# A nanobody against a Flavobacteriaceae lipocalin-like protein

An aspartate on one of the target's loops is the landmark of this site, with the starting nanobody's CDR2 gathered around it. The target is a lipocalin-like domain-containing protein from Flavobacteriaceae, and the site spans both loops and strands.

Target sequence: MKIKKLLPFIFGLIFTTISCSSDDVDLNPNYPSEFINTWLESYEESYGIYRPSDYKIFPESIYRQSYTFMINNECEYLVLSPVDAHYIEKGYWEYIEKDNVINIYNPDKELFKKLKVTSIAAELLQIE

Starting nanobody: EVQLLESGGGLVQAGDSLRLSCAASGRISSAIIMGWFRQAPGKEREFVAAISNNGRKTYYADSVKGRFTISRDNAKNTVYLQMNSLKPEDTAIYYCAATHVAFASNPGSVKSYQYWGQGTQVTVSS

Predicted structure:
Amino acid sequence: MKIKKLLPFIFGLIFTTISCSSDDVDLNPNYPSEFINTWLESYEESYGIYRPSDYKIFPESIYRQSYTFMINNECEYLVLSPVDAHYIEKGYWEYIEKDNVINIYNPDKELFKKLKVTSIAAELLQIE
Amino acid sequence: EVQLLESGGGLVQAGDSLRLSCAASGRISSAIIMGWFRQAPGKEREFVAAISNNGRKTYYADSVKGRFTISRDNAKNTVYLQMNSLKPEDTAIYYCAATHVAFASNPGSVKSYQYWGQGTQVTVSS
Repeated sequence: MKIKKLLPFIFGLIFTTISCSSDDVDLNPNYPSEFINTWLESYEESYGIYRPSDYKIFPESIYRQSYTFMINNECEYLVLSPVDAHYIEKGYWEYIEKDNVINIYNPDKELFKKLKVTSIAAELLQIE
Repeated sequence: EVQLLESGGGLVQAGDSLRLSCAASGRISSAIIMGWFRQAPGKEREFVAAISNNGRKTYYADSVKGRFTISRDNAKNTVYLQMNSLKPEDTAIYYCAATHVAFASNPGSVKSYQYWGQGTQVTVSS
């Protein structure tokens, strides 16, 4: 195409994606804001009961699960290994409201775990 | 894989103030409890203060309550210890410590902490 004729086609095909503004973080996300916390399994109360990390002084444990959910859809989770040292992995999360499920993805964006949420409040996350 | 670097130690007079800083670097989790311990010559390392990962809970040894204040800036991965009304008995090497909340049952216990700094000397002359 000669330069003279580029202008009409460029203007006639204004195909800029309507990208959201730089504040594209949802002010009203599709999940309860209570999920944004660091959660420790309080299995002494009952398995599947999670409390904020500052809820109490937790008893010593080598198997205490931990999840941290962040507003940018990033998460951190404890990988409990029967053969290697336990370690903290960084990944991603999403909440599927229809099913009350948290999906956790590993750094390669592969599904790591599904958490069925039965209750969420300021100091309670209950997982089935 | 977490490194801790203390700064702000020095020689001061009784009654003076001093502020310690501890910068964390490396693979830092958002769920880190941070704290300060100290060790005087011939004594065991003892708890001074700790702060929860979100900064909402603070813990102090009885010997420093009302004089020392712990705080943190998570944007800088840094914990601070403001030490006021210093006494000669506060003379010690001060160590920054950190651990993931899943491993920290007792913020006041040396054994709860996975990562330690090199220490900074605080000397309080009478």

Residues are numbered sequentially along each chain, not by an antibody scheme. All structures and outcomes here come from computation rather than experiment. Each variant is made from the current lead and compared with it, beginning with the starting nanobody.

## CDR3 and the flanking loops

Q: How does Ala102Pro, in CDR3, compare with the start?

A: It ranks far lower. Ala102 lies in light contact with target Leu40, Ser61, Arg64, Ser66 and Leu78, whereas the proline variant cannot be placed reliably on the target. Proline restricts the backbone and removes its amide hydrogen, so it may disrupt the loop shape that fits here.

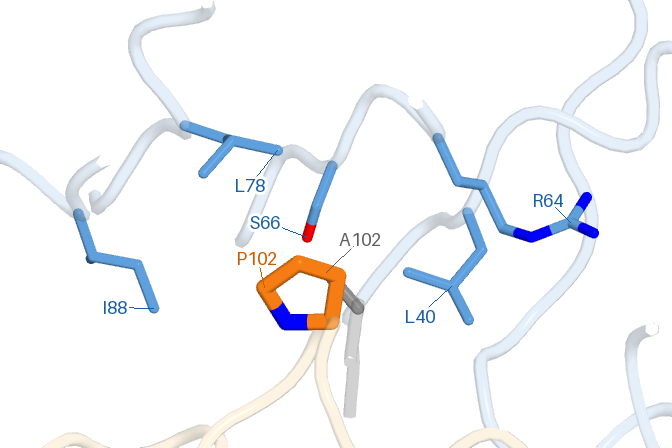
Ala102Pro, with the old side chain gray, the new one orange, and target Leu40, Arg64, Ser66, Leu78 and Ile88 blue. The close-ups each come from a single predicted structure, whose polar contacts are dashed; some don't hold up in repeat predictions, and the text doesn't count them.

Q: What does Ile28Ser + Arg56Gln + Asn106Gln do?

A: Computed binding goes down. In CDR1, residue 28 loses its backbone hydrogen bond to target Lys90. In CDR2, neutral Gln56 cannot keep arginine's salt bridge to the landmark, target Asp54. Gln106 in CDR3 adds only a glancing contact with target Ile57. The lost charge pair is a plausible cause, but no mutation is tested alone.

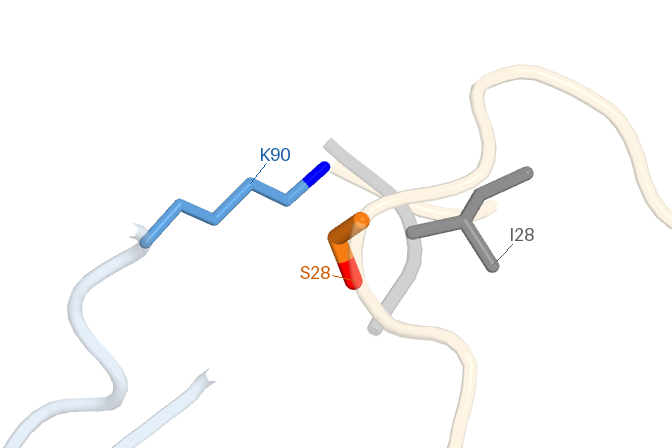
Ile28Ser beside target Lys90.

Q: How does Ser105Asp, in CDR3, fare?

A: It is predicted to be severely damaging. Ser105 rests against target Glu60, and with aspartate no convincing complex emerges. Repulsion between neighbouring carboxylates is a reasonable inference.

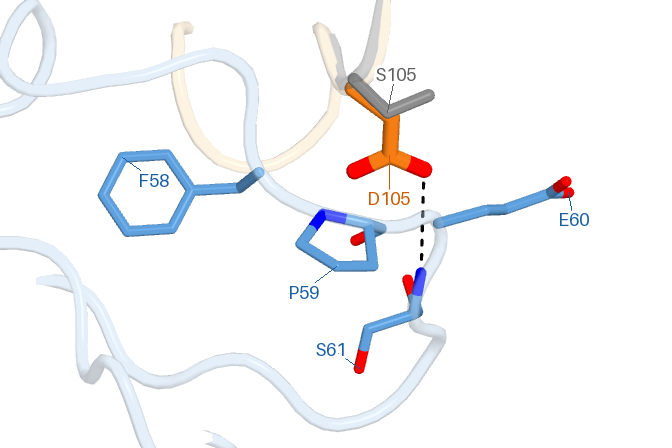
Ser105Asp with target Phe58, Pro59, Glu60 and Ser61.

Q: Where does Ser29Gly + Phe103Arg + Ser105Gln rank?

A: It ranks higher and becomes the current lead. Gly29 in CDR1 gives up serine's hydrogen bond to target Glu76. In CDR3, Phe103 had packed against target Leu78 and His86, while Arg103 finds no stable partner. Gln105 trades packing against target Glu60 for light contact with Ile57, Phe58 and Pro59. Binder Ile28 also loses its backbone bond to target Lys90. These changes, mostly losses, do not explain the gain, and no single mutation can be credited.

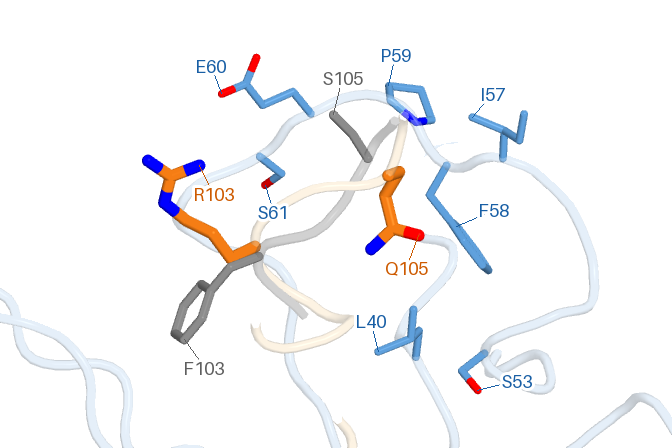
Ser105Gln and Phe103Arg with target Leu40, Ser53 and Ile57 through Ser61.

## CDR1 and the target's strands

Q: What follows from Ile28Thr?

A: The variant is a poorer predicted binder. Either side chain only grazes target Ile88, but neighbouring binder Arg27 loses its salt bridge to target Glu89. Isoleucine may therefore matter indirectly, by helping to position CDR1.

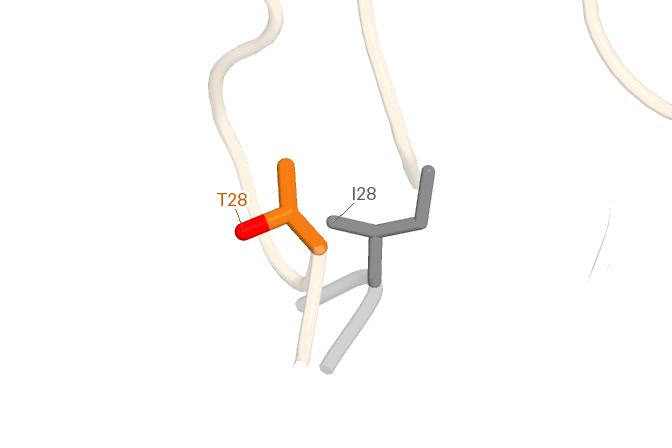
Ile28Thr, with no target residue near enough to be drawn.

Q: How does Ser30Pro affect the design?

A: Computed binding drops sharply. Ser30 hydrogen-bonds to target Glu76 through both backbone and side chain, while proline instead lies against target Thr68 and Met70. The binder also loses the Arg27 salt bridge to target Glu89, the Asn53 bond to target Thr38 and the Val101 packing against target Leu40. Proline has neither an amide hydrogen nor a hydroxyl to offer a carboxylate, so it probably removes an anchor.

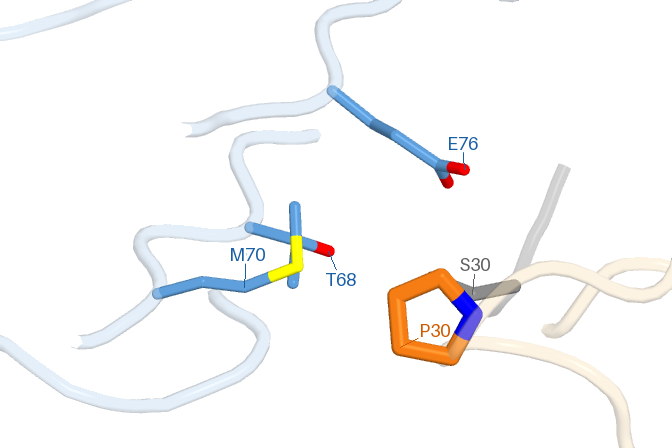
Ser30Pro with target Thr68, Met70 and Glu76.

Q: What is predicted for Ile28Val + Ser30Phe + Gln105Asn?

A: It ranks lower. Val28 loses the faint contact with target Ile88. Phe30 keeps the backbone bond to target Glu76 and leans on Thr68, but lacks the hydroxyl for the side-chain bond. Asn105 engages more closely than glutamine, bonding to the backbone of target Lys56 and Phe58 and packing against Ile57 and Phe58. The CDR1 losses may outweigh these gains, though the effects cannot be separated.

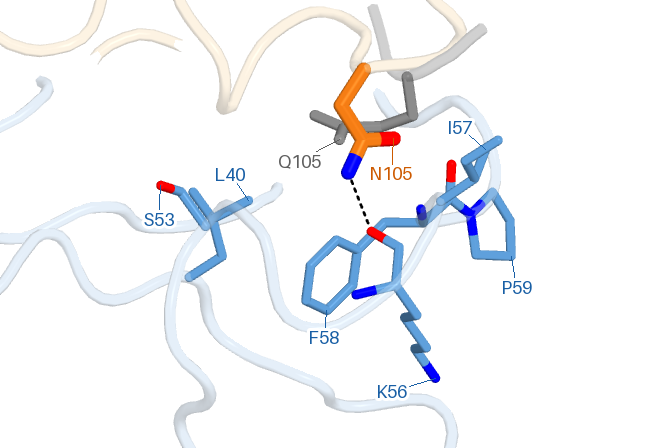
Gln105Asn with target Leu40, Ser53 and Lys56 through Pro59.

## The polar contacts of CDR2 and CDR1

Q: What does Asn53Asp, in CDR2, do?

A: It is predicted to be advantageous and joins the current lead. Binder Asn53 hydrogen-bonds to target Thr38 and Ser53, and aspartate keeps only the serine bond. The gains appear in CDR3, where Ala102 settles against target Arg64, and Arg103 forms a backbone-to-backbone hydrogen bond with target Ser61 and packs against Ile62. This swap of similarly sized side chains may subtly change how the nanobody sits.

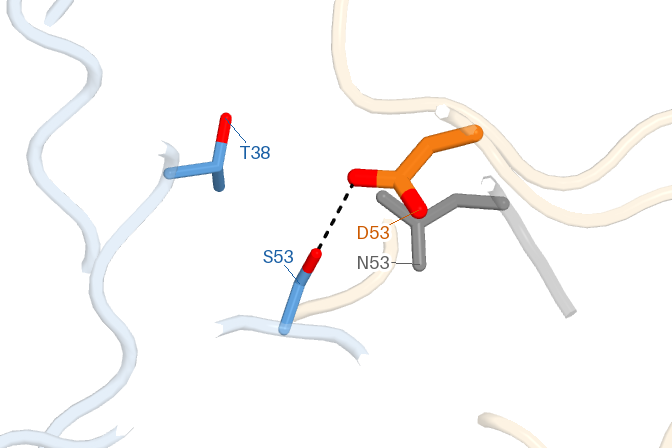
Asn53Asp with target Thr38 and Ser53.

Q: With Asp53 in the binder, how does Ser30Pro fare?

A: It again ranks far lower. Serine's bonds to target Glu76 are present in the current lead, but the proline variant yields no dependable binding arrangement. The same result in a different background supports a need for hydrogen-bond donors here.

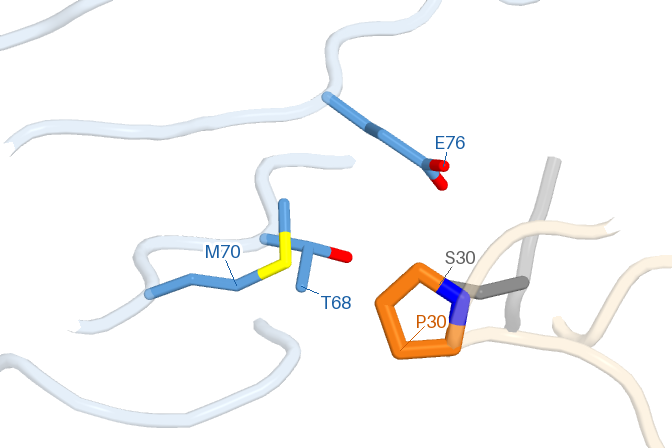
Ser30Pro beside target Thr68, Met70 and Glu76.

## CDR3, CDR2 and the target's acidic loop region

Q: What happens with the reversion Arg103Phe?

A: Computed binding goes down. In the current lead, Arg103 makes a salt bridge with target Glu60 alongside its contacts with Ser61 and Ile62. Phenylalanine lies against target Leu78 instead, and the nanobody shifts. Binder Arg27 comes away from target Tyr87, Ala102 leaves target Arg64, and Gln105 loses a bond to the backbone of target Ser53. In this background, arginine seems to favor a seating against the acidic loop.

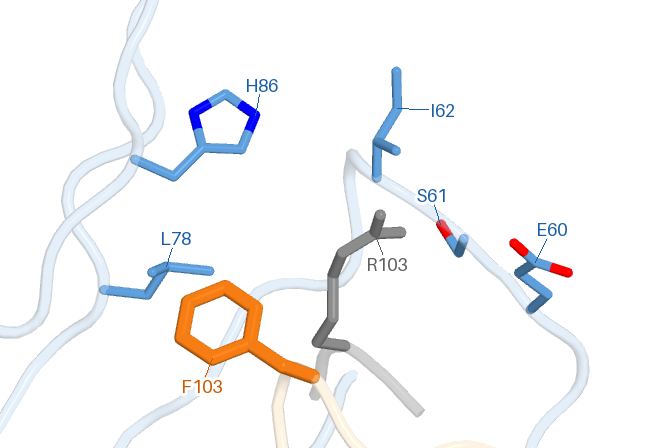
Arg103Phe with target Glu60, Ser61, Ile62, Leu78 and His86.

Q: How does Lys57Arg + Ala104Leu + Gly108Phe compare?

A: It is a poorer predicted binder. Arg57 in CDR2 packs against target Asp54 and bonds to its backbone, where lysine only brushes it. In CDR3, Leu104 skims target Phe58 where alanine skimmed Glu60, and residue 108 still has no lasting contact. Binder Gln105 and Pro107 gain packing against target Glu60 and Ile57, respectively. However, Arg103 loses its bonds to target Glu60 and Ser61, and Arg27 leaves target Tyr87. The added bulk may reshape CDR3, but the responsible mutation is unknown.

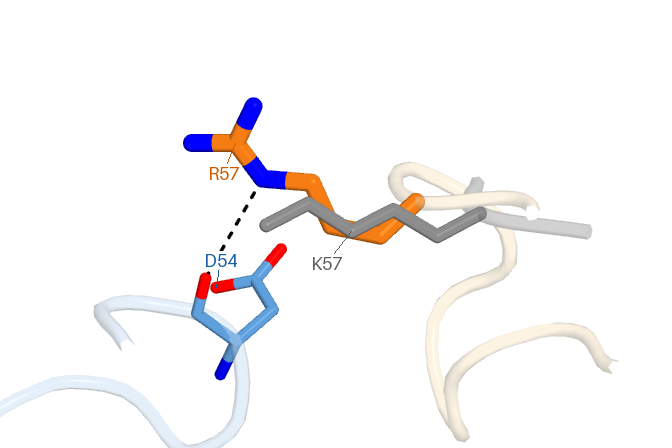
Lys57Arg beside target Asp54.

Q: Where does Gly29Ser + Arg103Phe + Ser109Gly rank?

A: It ranks much lower. Ser29 regains its bond to target Glu76, Phe103 leaves the loop for target Leu78, His86 and Ile88, and residue 109 has no steady partner either way. The nanobody shifts, bringing binder Ile28, Lys57 and Gln105 into contact with target Lys90, Asp54 and Ser61, respectively. As with Arg103Phe alone, contacts with target Tyr87, Arg64 and the Ser53 backbone are lost. Recovering starting contacts apparently does not compensate.

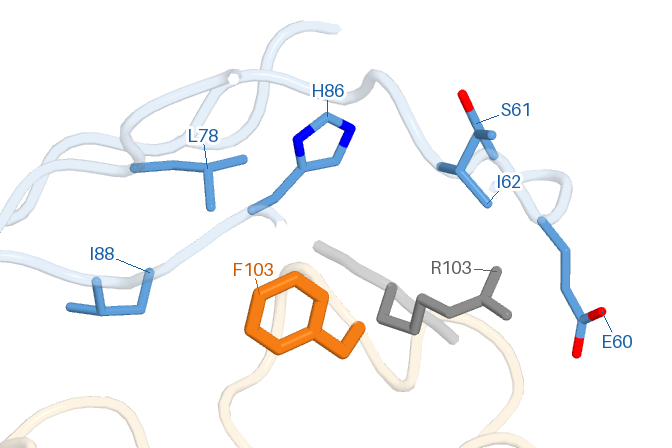
Arg103Phe with target Glu60, Ser61, Ile62, Leu78, His86 and Ile88.

Q: What is the effect of Gly29Ser + Arg103Phe + Gly108Phe?

A: The combination is predicted to be damaging. Ser29 bonds to target Glu76, Phe103 exchanges the loop contacts for target Leu78, and Phe108 grazes target Ile57. Binder Gln105 gains a bond to the backbone of target Ser61, and Pro107 meets target Ile57. Meanwhile Arg27 loses target Tyr87 and Glu89, and Ala102 loses target Arg64. Arg103Phe probably contributes, since it also lowers the ranking by itself.

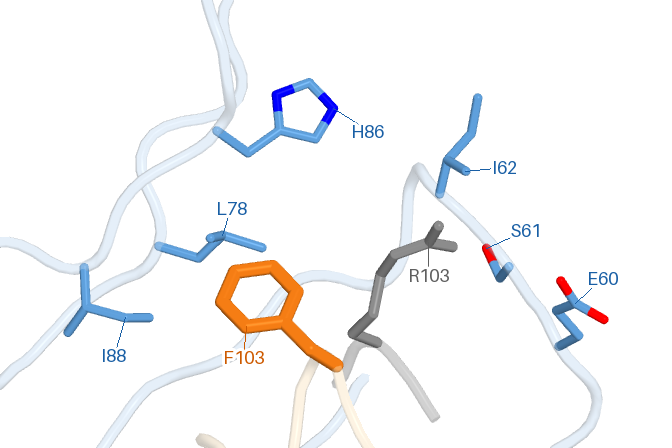
Arg103Phe among target Glu60, Ser61, Ile62, Leu78, His86 and Ile88.

Q: How does Asp53Tyr, in CDR2, fare?

A: Computed binding falls steeply. Binder Asp53 hydrogen-bonds to target Ser53, whereas the tyrosine variant has no reliably modelled complex. Since asparagine and aspartate both fit, the aromatic ring is probably too large for this spot.

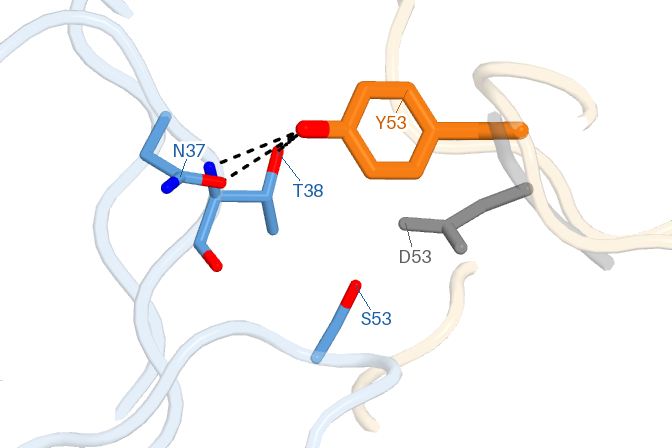
Asp53Tyr with target Asn37, Thr38 and Ser53.

Q: What does Gln105Gly, in CDR3, do?

A: It gives a better predicted binder, which becomes the current lead. Gln105 bonds to the backbone of target Ser53 and Phe58 and packs against Phe58, while glycine only brushes target Ile57 through Glu60. Binder Pro107 now rests on target Ile57, although Arg103 loses its salt bridge to target Glu60. The contacts alone do not explain the gain, but glycine's small size and flexibility may let CDR3 settle with less strain.

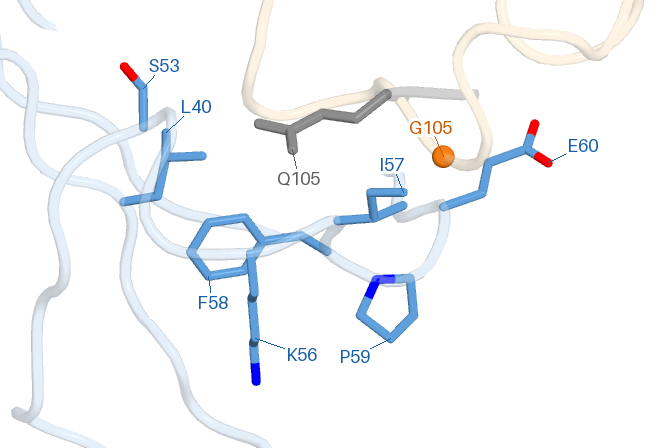
Gln105Gly with target Leu40, Ser53 and Lys56 through Glu60.

## The whole interface

The best design overall carries Ser29Gly + Asn53Asp + Phe103Arg + Ser105Gly. It ranks far higher than the start, and its interface is predicted with confidence.

Final nanobody: EVQLLESGGGLVQAGDSLRLSCAASGRIGSAIIMGWFRQAPGKEREFVAAISDNGRKTYYADSVKGRFTISRDNAKNTVYLQMNSLKPEDTAIYYCAATHVARAGNPGSVKSYQYWGQGTQVTVSS

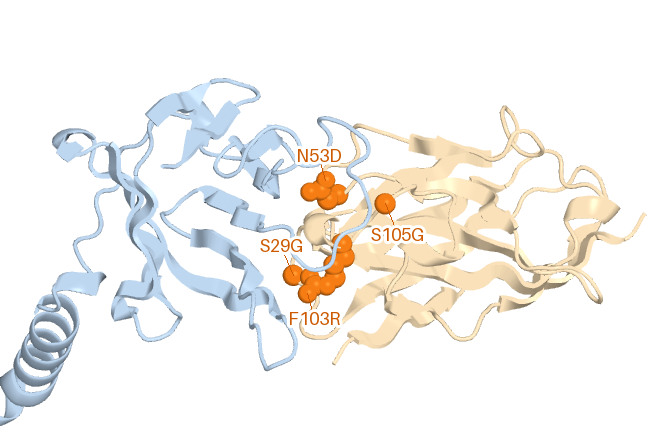
The final complex, with the target pale blue, the binder pale orange and the side chains that differ from the start as orange spheres.

The predictions favor a binder that meets this target's acidic residues with hydrogen-bond donors and positive charges. In CDR1, Ser30 holds target Glu76, while Arg27 pairs with target Glu89 and contacts Tyr87 and the Ile88 backbone. In CDR2, Asn54, Arg56 and Lys57 surround target Asp54, and a compact aspartate at 53 bonds to target Ser53.

Packing completes the modelled interface: binder Ala31 on target Thr38, His100 on target Ile88, Val101 on target Leu40 and Ser53, Ala102 on target Arg64, and Pro107 on target Ile57. Glycine is favored over glutamine at binder position 105. Arginine is favored over phenylalanine at 103, even though its salt bridge does not persist.

The predictions argue against proline at binder positions 30 or 102, threonine at 28, a bulky ring at 53 and a negative charge at 105. They favor keeping the polar anchors of CDR1 and CDR2, with small side chains at 102 and 105 where CDR3 lies close to the target.